Student: The target is a DUF6197 family protein from Bradyrhizobium sp. SZCCHNS3053, or possibly one domain of it: MRKISELLTDARAIIEDKSHWTQEAHARRANGDAVFADDPGAVCFCADGAMRRAAGTTTNAKTGKLIHDDADSQYMSARNYMHVAALRVSGRAAYMGINDGDFDVPGMDPHTAILAVFSAAIDRAKSAEEIGFNGPGSA

The starting design is an 81-residue minibinder: MERDLAFELLRISIEEAAKNPSKEGIEKLFKVVVLNFPPDKQDELFEKIEALEDAKKQKDPKEMKKVLEKLEELVDELERQ

Predicted starting complex, target first:
């Protein structure tokens, strides 16, 4: 089972290139159409979509909801780290507001800011893993 | 015990968001949860607040009201635990 820090790292890597990053949609095809993160034609992702894609989540196409499985559980853990990291980096806990440019982060455009949030989330996840955090089911 | 204070702060923040649904109000809900609740309660609370955030972005006030009611129900449930 992949560590949450590794999931966050993979998600960050997906959007590190600005051409693979987007706002206001989980993912987009090359023509700009908003799609789910697991769409095979998806070429760019917001922060949330990147985590969904990196976790390997599956969207029920009829309901728009994630299938509740191990990938969904890892995605939910990663997103909790992102909310905490967003608060530390910017004073705002809503990381998608940072991604979409809803809140100013002084000295950073939204892409730079969301990458900084990912980096802080990765560091926090690594610290928890080093202290002997046994994963979601151990407590 | 800070448990009672945490739930009171969350209910106040939900009430404020219901009266004036704004990006700042929703951000405050996330912040209250991060600062005042343990990880096991955060998971369920974040899910509802993210649904509220999505409904706001889609400009769907009917869905926002539905999610706020679900969030209030969740808060009541969590407090009884």
């Amino acid at each position: 089972m992949r560590k949450i820090s590794e999931l966050l790292t993979d998600a960050r890597a997906i959007i590190e290139d600005k051409s693979h990053w987007t706002q206001e949609a989980h993912a987009r095809r090359a023509n700009g159409d908003a799609v789910f993160a697991d769409d095979p034609g998806a070429v760019c992702f917001c922060a949330d979509g990147a985590m969904r894609r990196a976790a390997g989540t599956t969207t029920n196409a009829k309901t728009g909801k994630l299938i509740h499985d191990d990938a969904d559980s890892q995605y939910m853990s990663a997103r909790n780290y992102m909310h905490v990291a967003a608060l530390r980096v910017s004073g705002r806990a809503a990381y998608m507001g940072i991604n979409d440019g809803d809140f100013d982060v002084p000295g950073m455009d939204p892409h730079t800011a969301i990458l900084a949030v990912f980096s802080a989330a990765i560091d926090r996840a690594k610290s928890a893993e080093e202290i002997g955090f046994n994963g979601p089911g151990s407590a | 015990m800070e448990r009672d204070l945490a739930f009171e702060l969350l209910r106040i923040s939900i009430e404020e968001a219901a009266k004036n649904p704004s990006k700042e109000g929703i951000e405050k809900l996330f912040k209250v949860v991060v600062l005042n609740f343990p990880p096991d309660k955060q998971d369920e609370l974040f899910e509802k607040i993210e649904a509220l955030e999505d409904a706001k972005k889609q400009k769907d006030p009917k869905e926002m009201k539905k999610v706020l009611e679900k969030l209030e129900e969740l808060v009541d449930e969590l407090e009884r635990q």

How does it sit?

Tutor: It docks through two helices. On helix 2, the binder's F30, K31, V34 and L35 cover a patch around target H83 and L87, while K23, E24 and E27 meet the target loops carrying R92 and F103. On helix 3, D43, F46 and E50 face target R79, N80 and H83, and K57 pairs with target E24 and D100. All structures and binding effects here are computed, so however plausible, they remain unmeasured.

Student: With the best design so far as the template, what comes of mutating the binder from E to L at position 27, D to N at 43 and E to W at 50?

Tutor: The variant is predicted to bind worse, with no reliable pose. Binder E27 hydrogen-bonds to the backbone of target A93, and E50 forms a salt bridge with target R79. Leucine cannot make that hydrogen bond, nor tryptophan that bridge, which may be the cost.

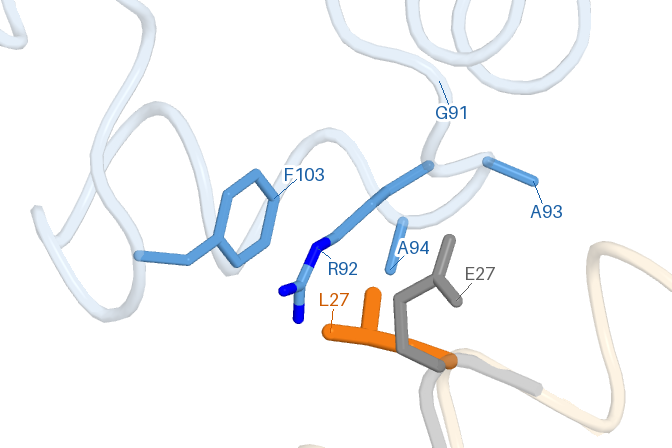
E to L at position 27 near target R92, A93 and F103, with the old side chain gray, the new orange and target residues blue. Each close-up shows one of several predicted models, with close polar atoms joined by dashes; some don't hold up in repeat predictions, and the text doesn't count them.

Student: What about K to V at position 23, V to H at 34 and E to Y at 53?

Tutor: That underperforms in silico, and its placement is uncertain. Valine gives up the salt bridge to target D102, and a polar histidine may be ill suited to the nonpolar surface of target V84 and L87.

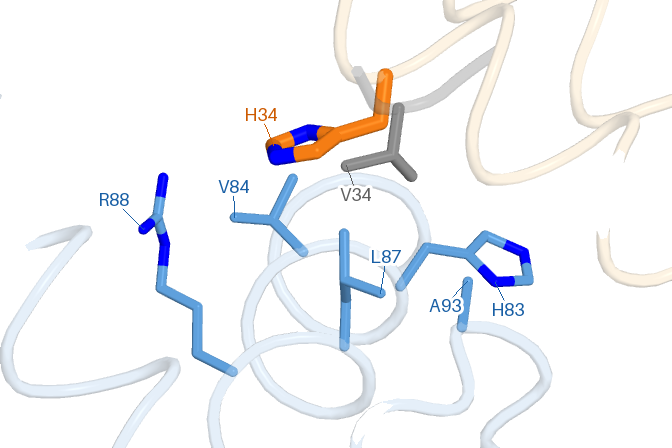
V to H at position 34, with target H83, V84 and L87.

Student: And L to V at position 35 with K to Q at 57?

Tutor: The pair is predicted to diminish binding. No dependable structure emerges, but valine may fall short of target L87, and neutral glutamine cannot keep lysine's salt bridges to target E24 and D100.

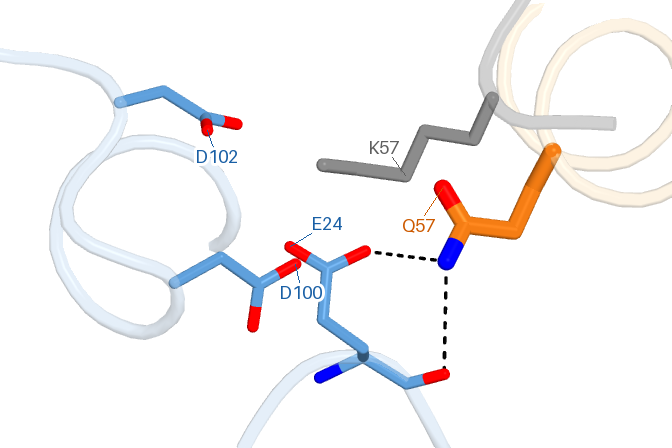
K to Q at position 57, with target E24, D100 and D102.

Student: How about K to I at position 23, F to L at 30 and D to P at 43?

Tutor: Predicted binding is about the same, so the template stays. Isoleucine trades the salt bridge for added packing on target G97, leucine still meets target H83 and A94, and proline drops the hydrogen bond to target N80. These changes may be minor or may cancel.

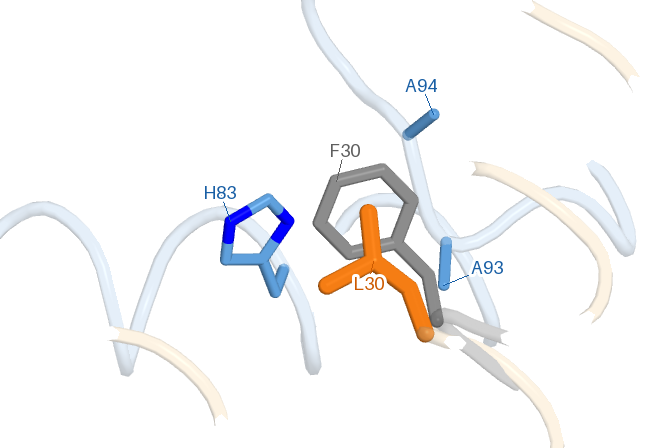
F to L at position 30, with target H83, A93 and A94.

Student: What follows from E to D at position 27, E to S at 50 and E to D at 63?

Tutor: They are predicted to boost binding greatly, and this variant becomes the template. Shorter by one carbon, D27 gains a salt bridge to target R92 and hydrogen-bonds to the backbone of target A94 as well as A93. Binder S50 gives up its bridge to target R79, and position 63 makes no lasting contact. The closer fit of aspartate to the loop is the likeliest cause, though it is not isolated.

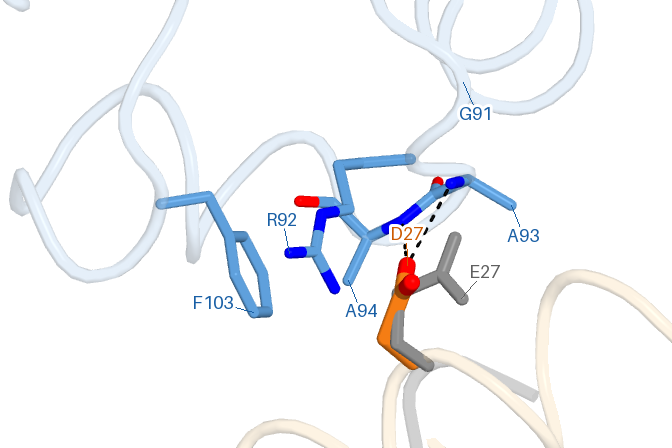
E to D at position 27, with target R92, A93, A94 and F103.

Student: On that template, what of E to K at position 24, K to R at 31 and V to L at 34?

Tutor: The variant is predicted to bind far worse and finds no convincing pose. Binder E24 pairs with target R92, so lysine probably turns attraction into repulsion. The other two mutations could also disturb packing on target L87.

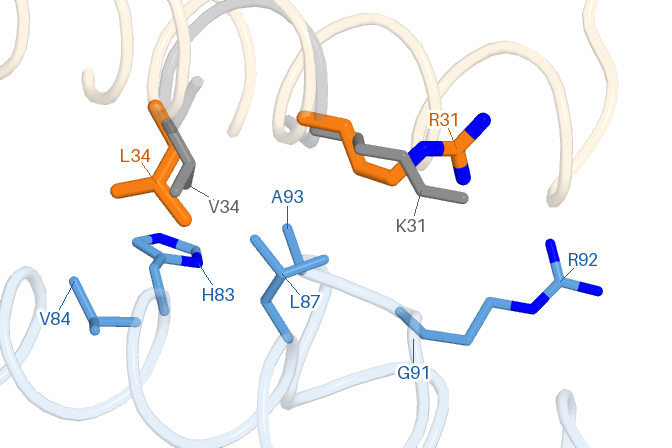
V to L at position 34 and K to R at 31, with target V84, L87 and G91.

Student: Suppose we take V to A at position 34, F to I at 46 and E to A at 53?

Tutor: These are predicted to destabilize the complex severely, leaving the docking unresolved. All three side chains shrink, plausibly stripping cover from target N80, H83 and L87, where binder F46 and V34 rest.

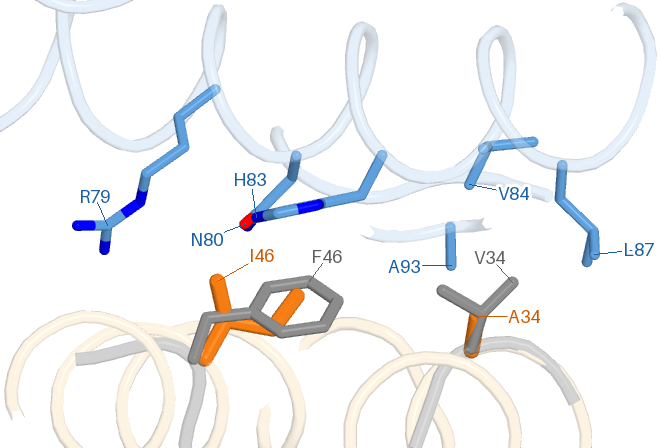
F to I at position 46 and V to A at 34, with target N80, H83 and L87.

Student: And K to Y at position 48 with S to N at 50?

Tutor: This variant underperforms the template in silico. Position 48 stays out of steady contact, and asparagine only grazes target R79, much as serine does. The contacts leave the decline unexplained.

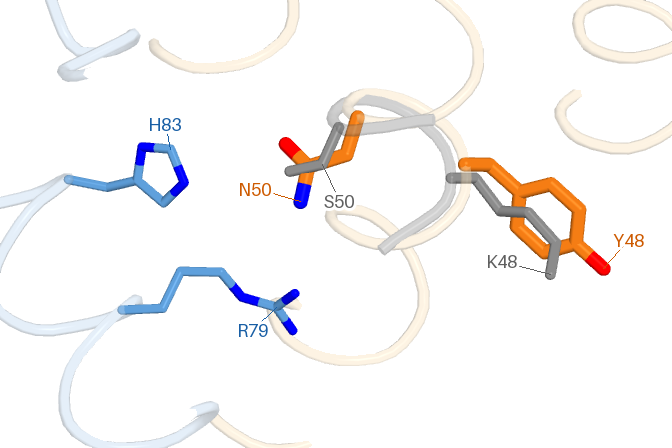
S to N at position 50 and K to Y at 48, with target R79 and H83.

Student: What about D to Q at position 27, F to Q at 30 and V to M at 34?

Tutor: Predicted binding diminishes sharply, and no pose can be trusted. Position 27 loses the charge that pairs with target R92, while position 30 puts a polar amide where a ring covers target H83, A93 and A94. Either could be costly.

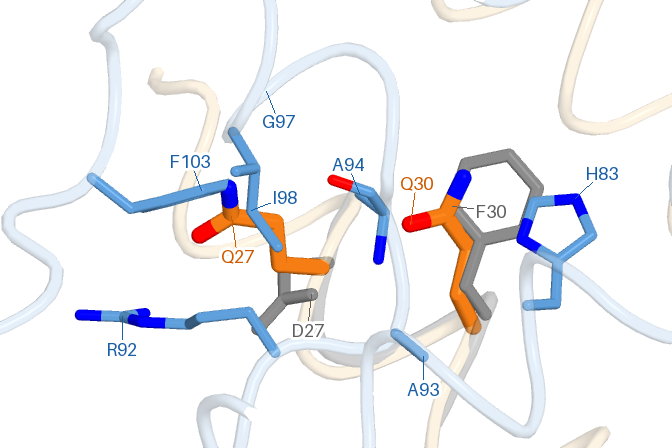
D to Q at position 27 and F to Q at 30, laid onto the template's pose beside target H83, R92 and A94.

Student: How does S to N at position 50 fare with K to Y at 57?

Tutor: That combination is predicted to stabilize the complex and is carried forward as the template. The pose shifts. In place of lysine's salt bridges to target D100 and D102, tyrosine packs against target E24, A25 and H26 and hydrogen-bonds to their backbone. Binder N50 now hydrogen-bonds to target R79, N80 and H83, while E53 bridges to target R79 and D54 to target R52. Since the same asparagine does little alongside Y48, its value seems to depend on the pose.

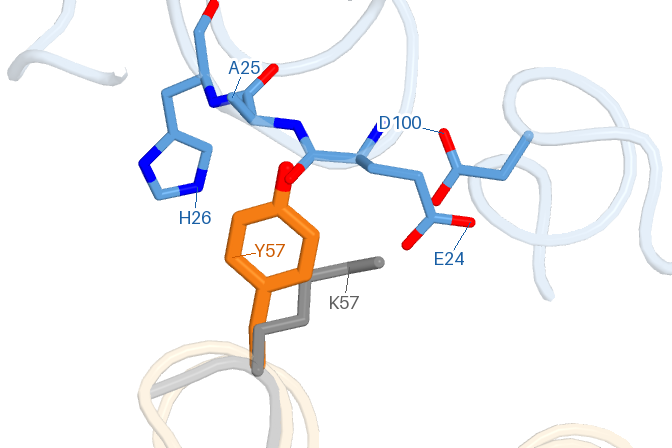
K to Y at position 57, with the old binder laid onto the new pose near target E24, A25, H26 and D100.

Student: From there, what of N to D at position 50, D to E at 54 and Y to W at 57?

Tutor: It performs about equally in silico, and the template is kept. Binder D50 gains a salt bridge to target R79, but positions 53 and 54 lose theirs, and tryptophan lacks tyrosine's backbone hydrogen bonds. The contacts alone do not explain why so many losses are tolerated.

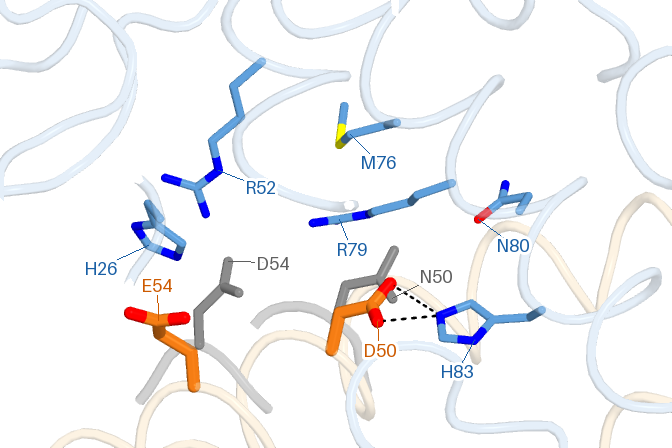
N to D at position 50 and D to E at 54, with target R52, R79 and H83.

Student: And E to R at position 24, F to W at 30 and N to F at 50?

Tutor: Much worse binding is predicted, without a credible docking. Arginine would face the like charge of target R92, tryptophan may crowd target H83, and phenylalanine cannot supply asparagine's side-chain hydrogen bonds.

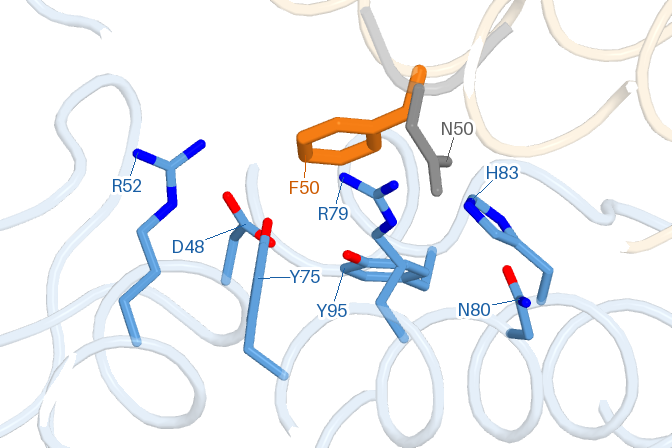
N to F at position 50, with target R79, N80 and H83.

Student: What happens with F to H at position 30 and Q to F at 58?

Tutor: The variant underperforms by a wide margin in silico. Histidine gains a hydrogen bond to target H83 but leaves target A94. Binder F58 trades a hydrogen bond to the backbone of target G64 for packing on target H26 and F36, and binder N50 loses hydrogen bonds to target R79 and N80. The new contacts apparently fail to compensate.

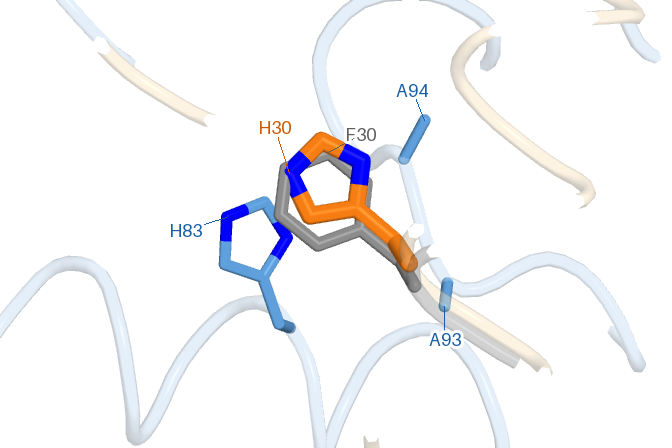
F to H at position 30, with target H83, A93 and A94.

Student: What about D to N at position 27 with V to A at 34?

Tutor: Together they are predicted to diminish binding greatly. Asparagine keeps the backbone hydrogen bonds but loses the salt bridge to target R92. Alanine hardly reaches target L87, and binder K31 lets go of the backbone of target G91. Lost charge, lost packing or both could be responsible.

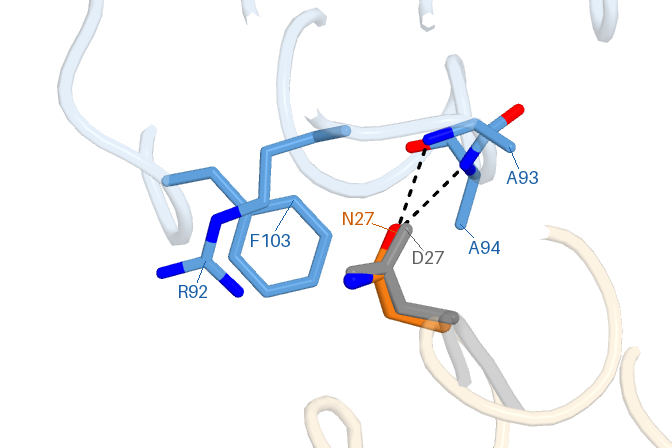
D to N at position 27, with target R92, A93 and A94.

Student: And D to L at position 27, F to Y at 30 and Y to I at 57?

Tutor: A large loss of complex stability is predicted, with the binder's placement in doubt. Leucine and isoleucine side chains cannot hydrogen-bond, so the grip on two target loops probably suffers.

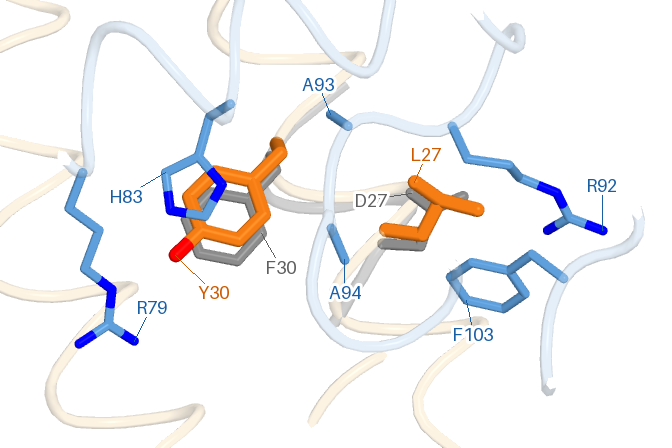
D to L at position 27 and F to Y at 30, laid onto the template's pose beside target H83, R92 and A94.

Student: How about F to I at position 30 with D to E at 54?

Tutor: This is predicted to bind far worse. Isoleucine touches the same target residues as phenylalanine, while binder E54 keeps the bridge to target R52 but loses the one to R79. Since E54 also appears in a variant that holds level, isoleucine's branching near the backbone is a suspect, though the contacts don't show why.

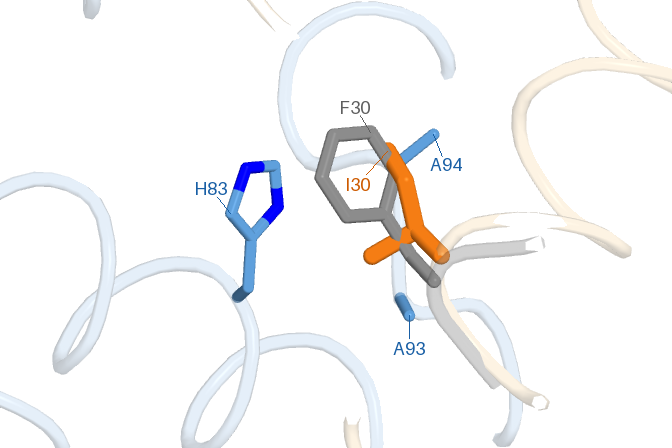
F to I at position 30, with target H83, A93 and A94.

Student: What of E to N at position 24, F to L at 30 and V to I at 34?

Tutor: The variant outperforms in silico and takes over as the template. Binder N24 replaces the salt bridge to target R92 with a hydrogen bond, and L30 keeps phenylalanine's partners. Binder I34 covers target H83, V84 and L87, whereas valine in this pose reaches only L87, and K23 gains a bridge to target D100. Leucine also features in an earlier neutral variant, so the fuller packing at 34 is a plausible but unproven contributor.

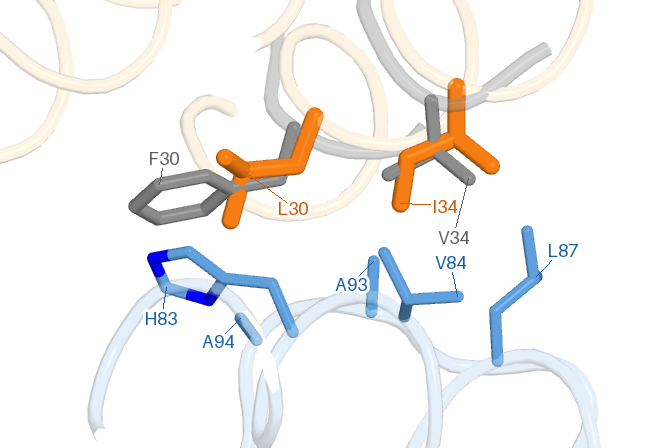
F to L at position 30 and V to I at 34, with target H83, V84, L87 and A94.

Student: And D to G at position 27, D to N at 43 and D to T at 63?

Tutor: They are predicted to destabilize the complex greatly. Glycine forfeits the salt bridge to target R92 and the hydrogen bonds to target A93 and A94, probably the main damage. Threonine also loses a bridge that binder D63 now makes to target K65. Position 43 merely brushes target N80 either way.

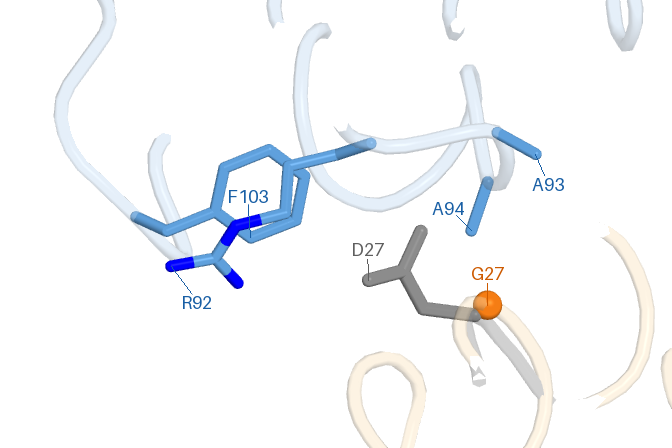
D to G at position 27, with target R92, A93, A94 and F103.

Student: What about I to K at position 26, L to F at 35 and E to D at 53?

Tutor: Binding is predicted to be much worse. Aspartate seems too short to keep glutamate's contacts with target R79 and M96. Binder F35 still rests on target L87, but I34 loses target H83. Lysine at 26 hardly engages the target and may unsettle the binder's own packing.

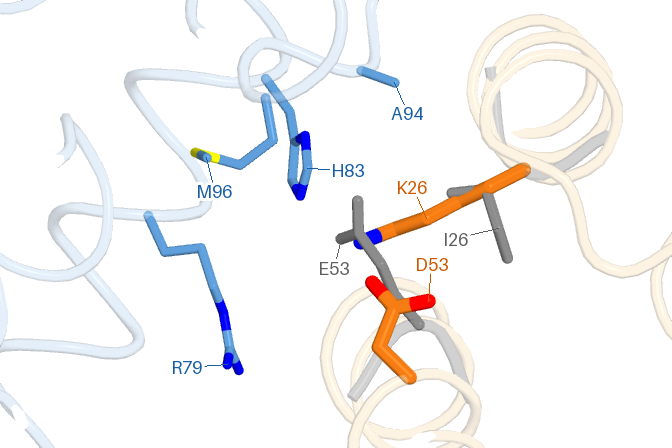
E to D at position 53 and I to K at 26, with target R79, H83 and M96.

Student: Which design is best overall?

Tutor: The current template, which carries N24, D27, L30, I34, N50, Y57 and D63. It has a confidently modelled interface and is predicted to bind far better than the start: MERDLAFELLRISIEEAAKNPSKNGIDKLLKVVILNFPPDKQDELFEKINALEDAKYQKDPKDMKKVLEKLEELVDELERQ

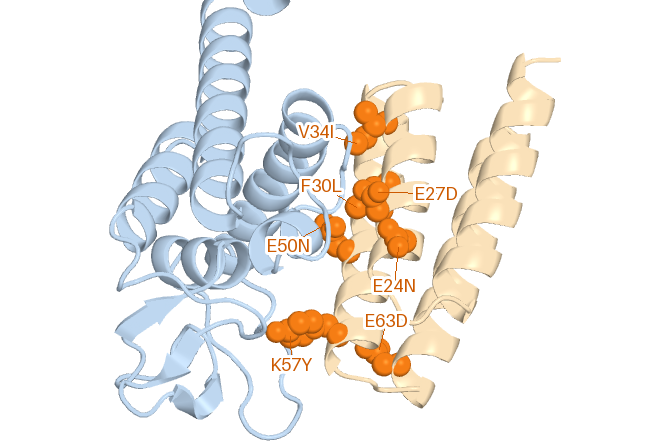
The final complex, with the target pale blue, the binder pale orange and the side chains that differ from the start as orange spheres.

Student: So what does this target want from a binder?

Tutor: Mutations come in groups, so individual roles are inferred. On helix 2, the predictions favor aspartate at 27, pairing with target R92 and the backbone of A93 and A94, and an acid or amide at 24. They favor nonpolar cover for target H83, V84 and L87: leucine or phenylalanine at 30, isoleucine or valine at 34, and leucine at 35.

On helix 3, they favor keeping F46, with asparagine or aspartate at 50 facing target R79, acids at 53 and 54 near target R79 and R52, and an aromatic at 57 against the target's E24 to H26 loop.

They disfavor variants with a positive charge at 24, no negative charge at 27, a polar residue or isoleucine at 30, alanine at 34, or a bulky aromatic at 50.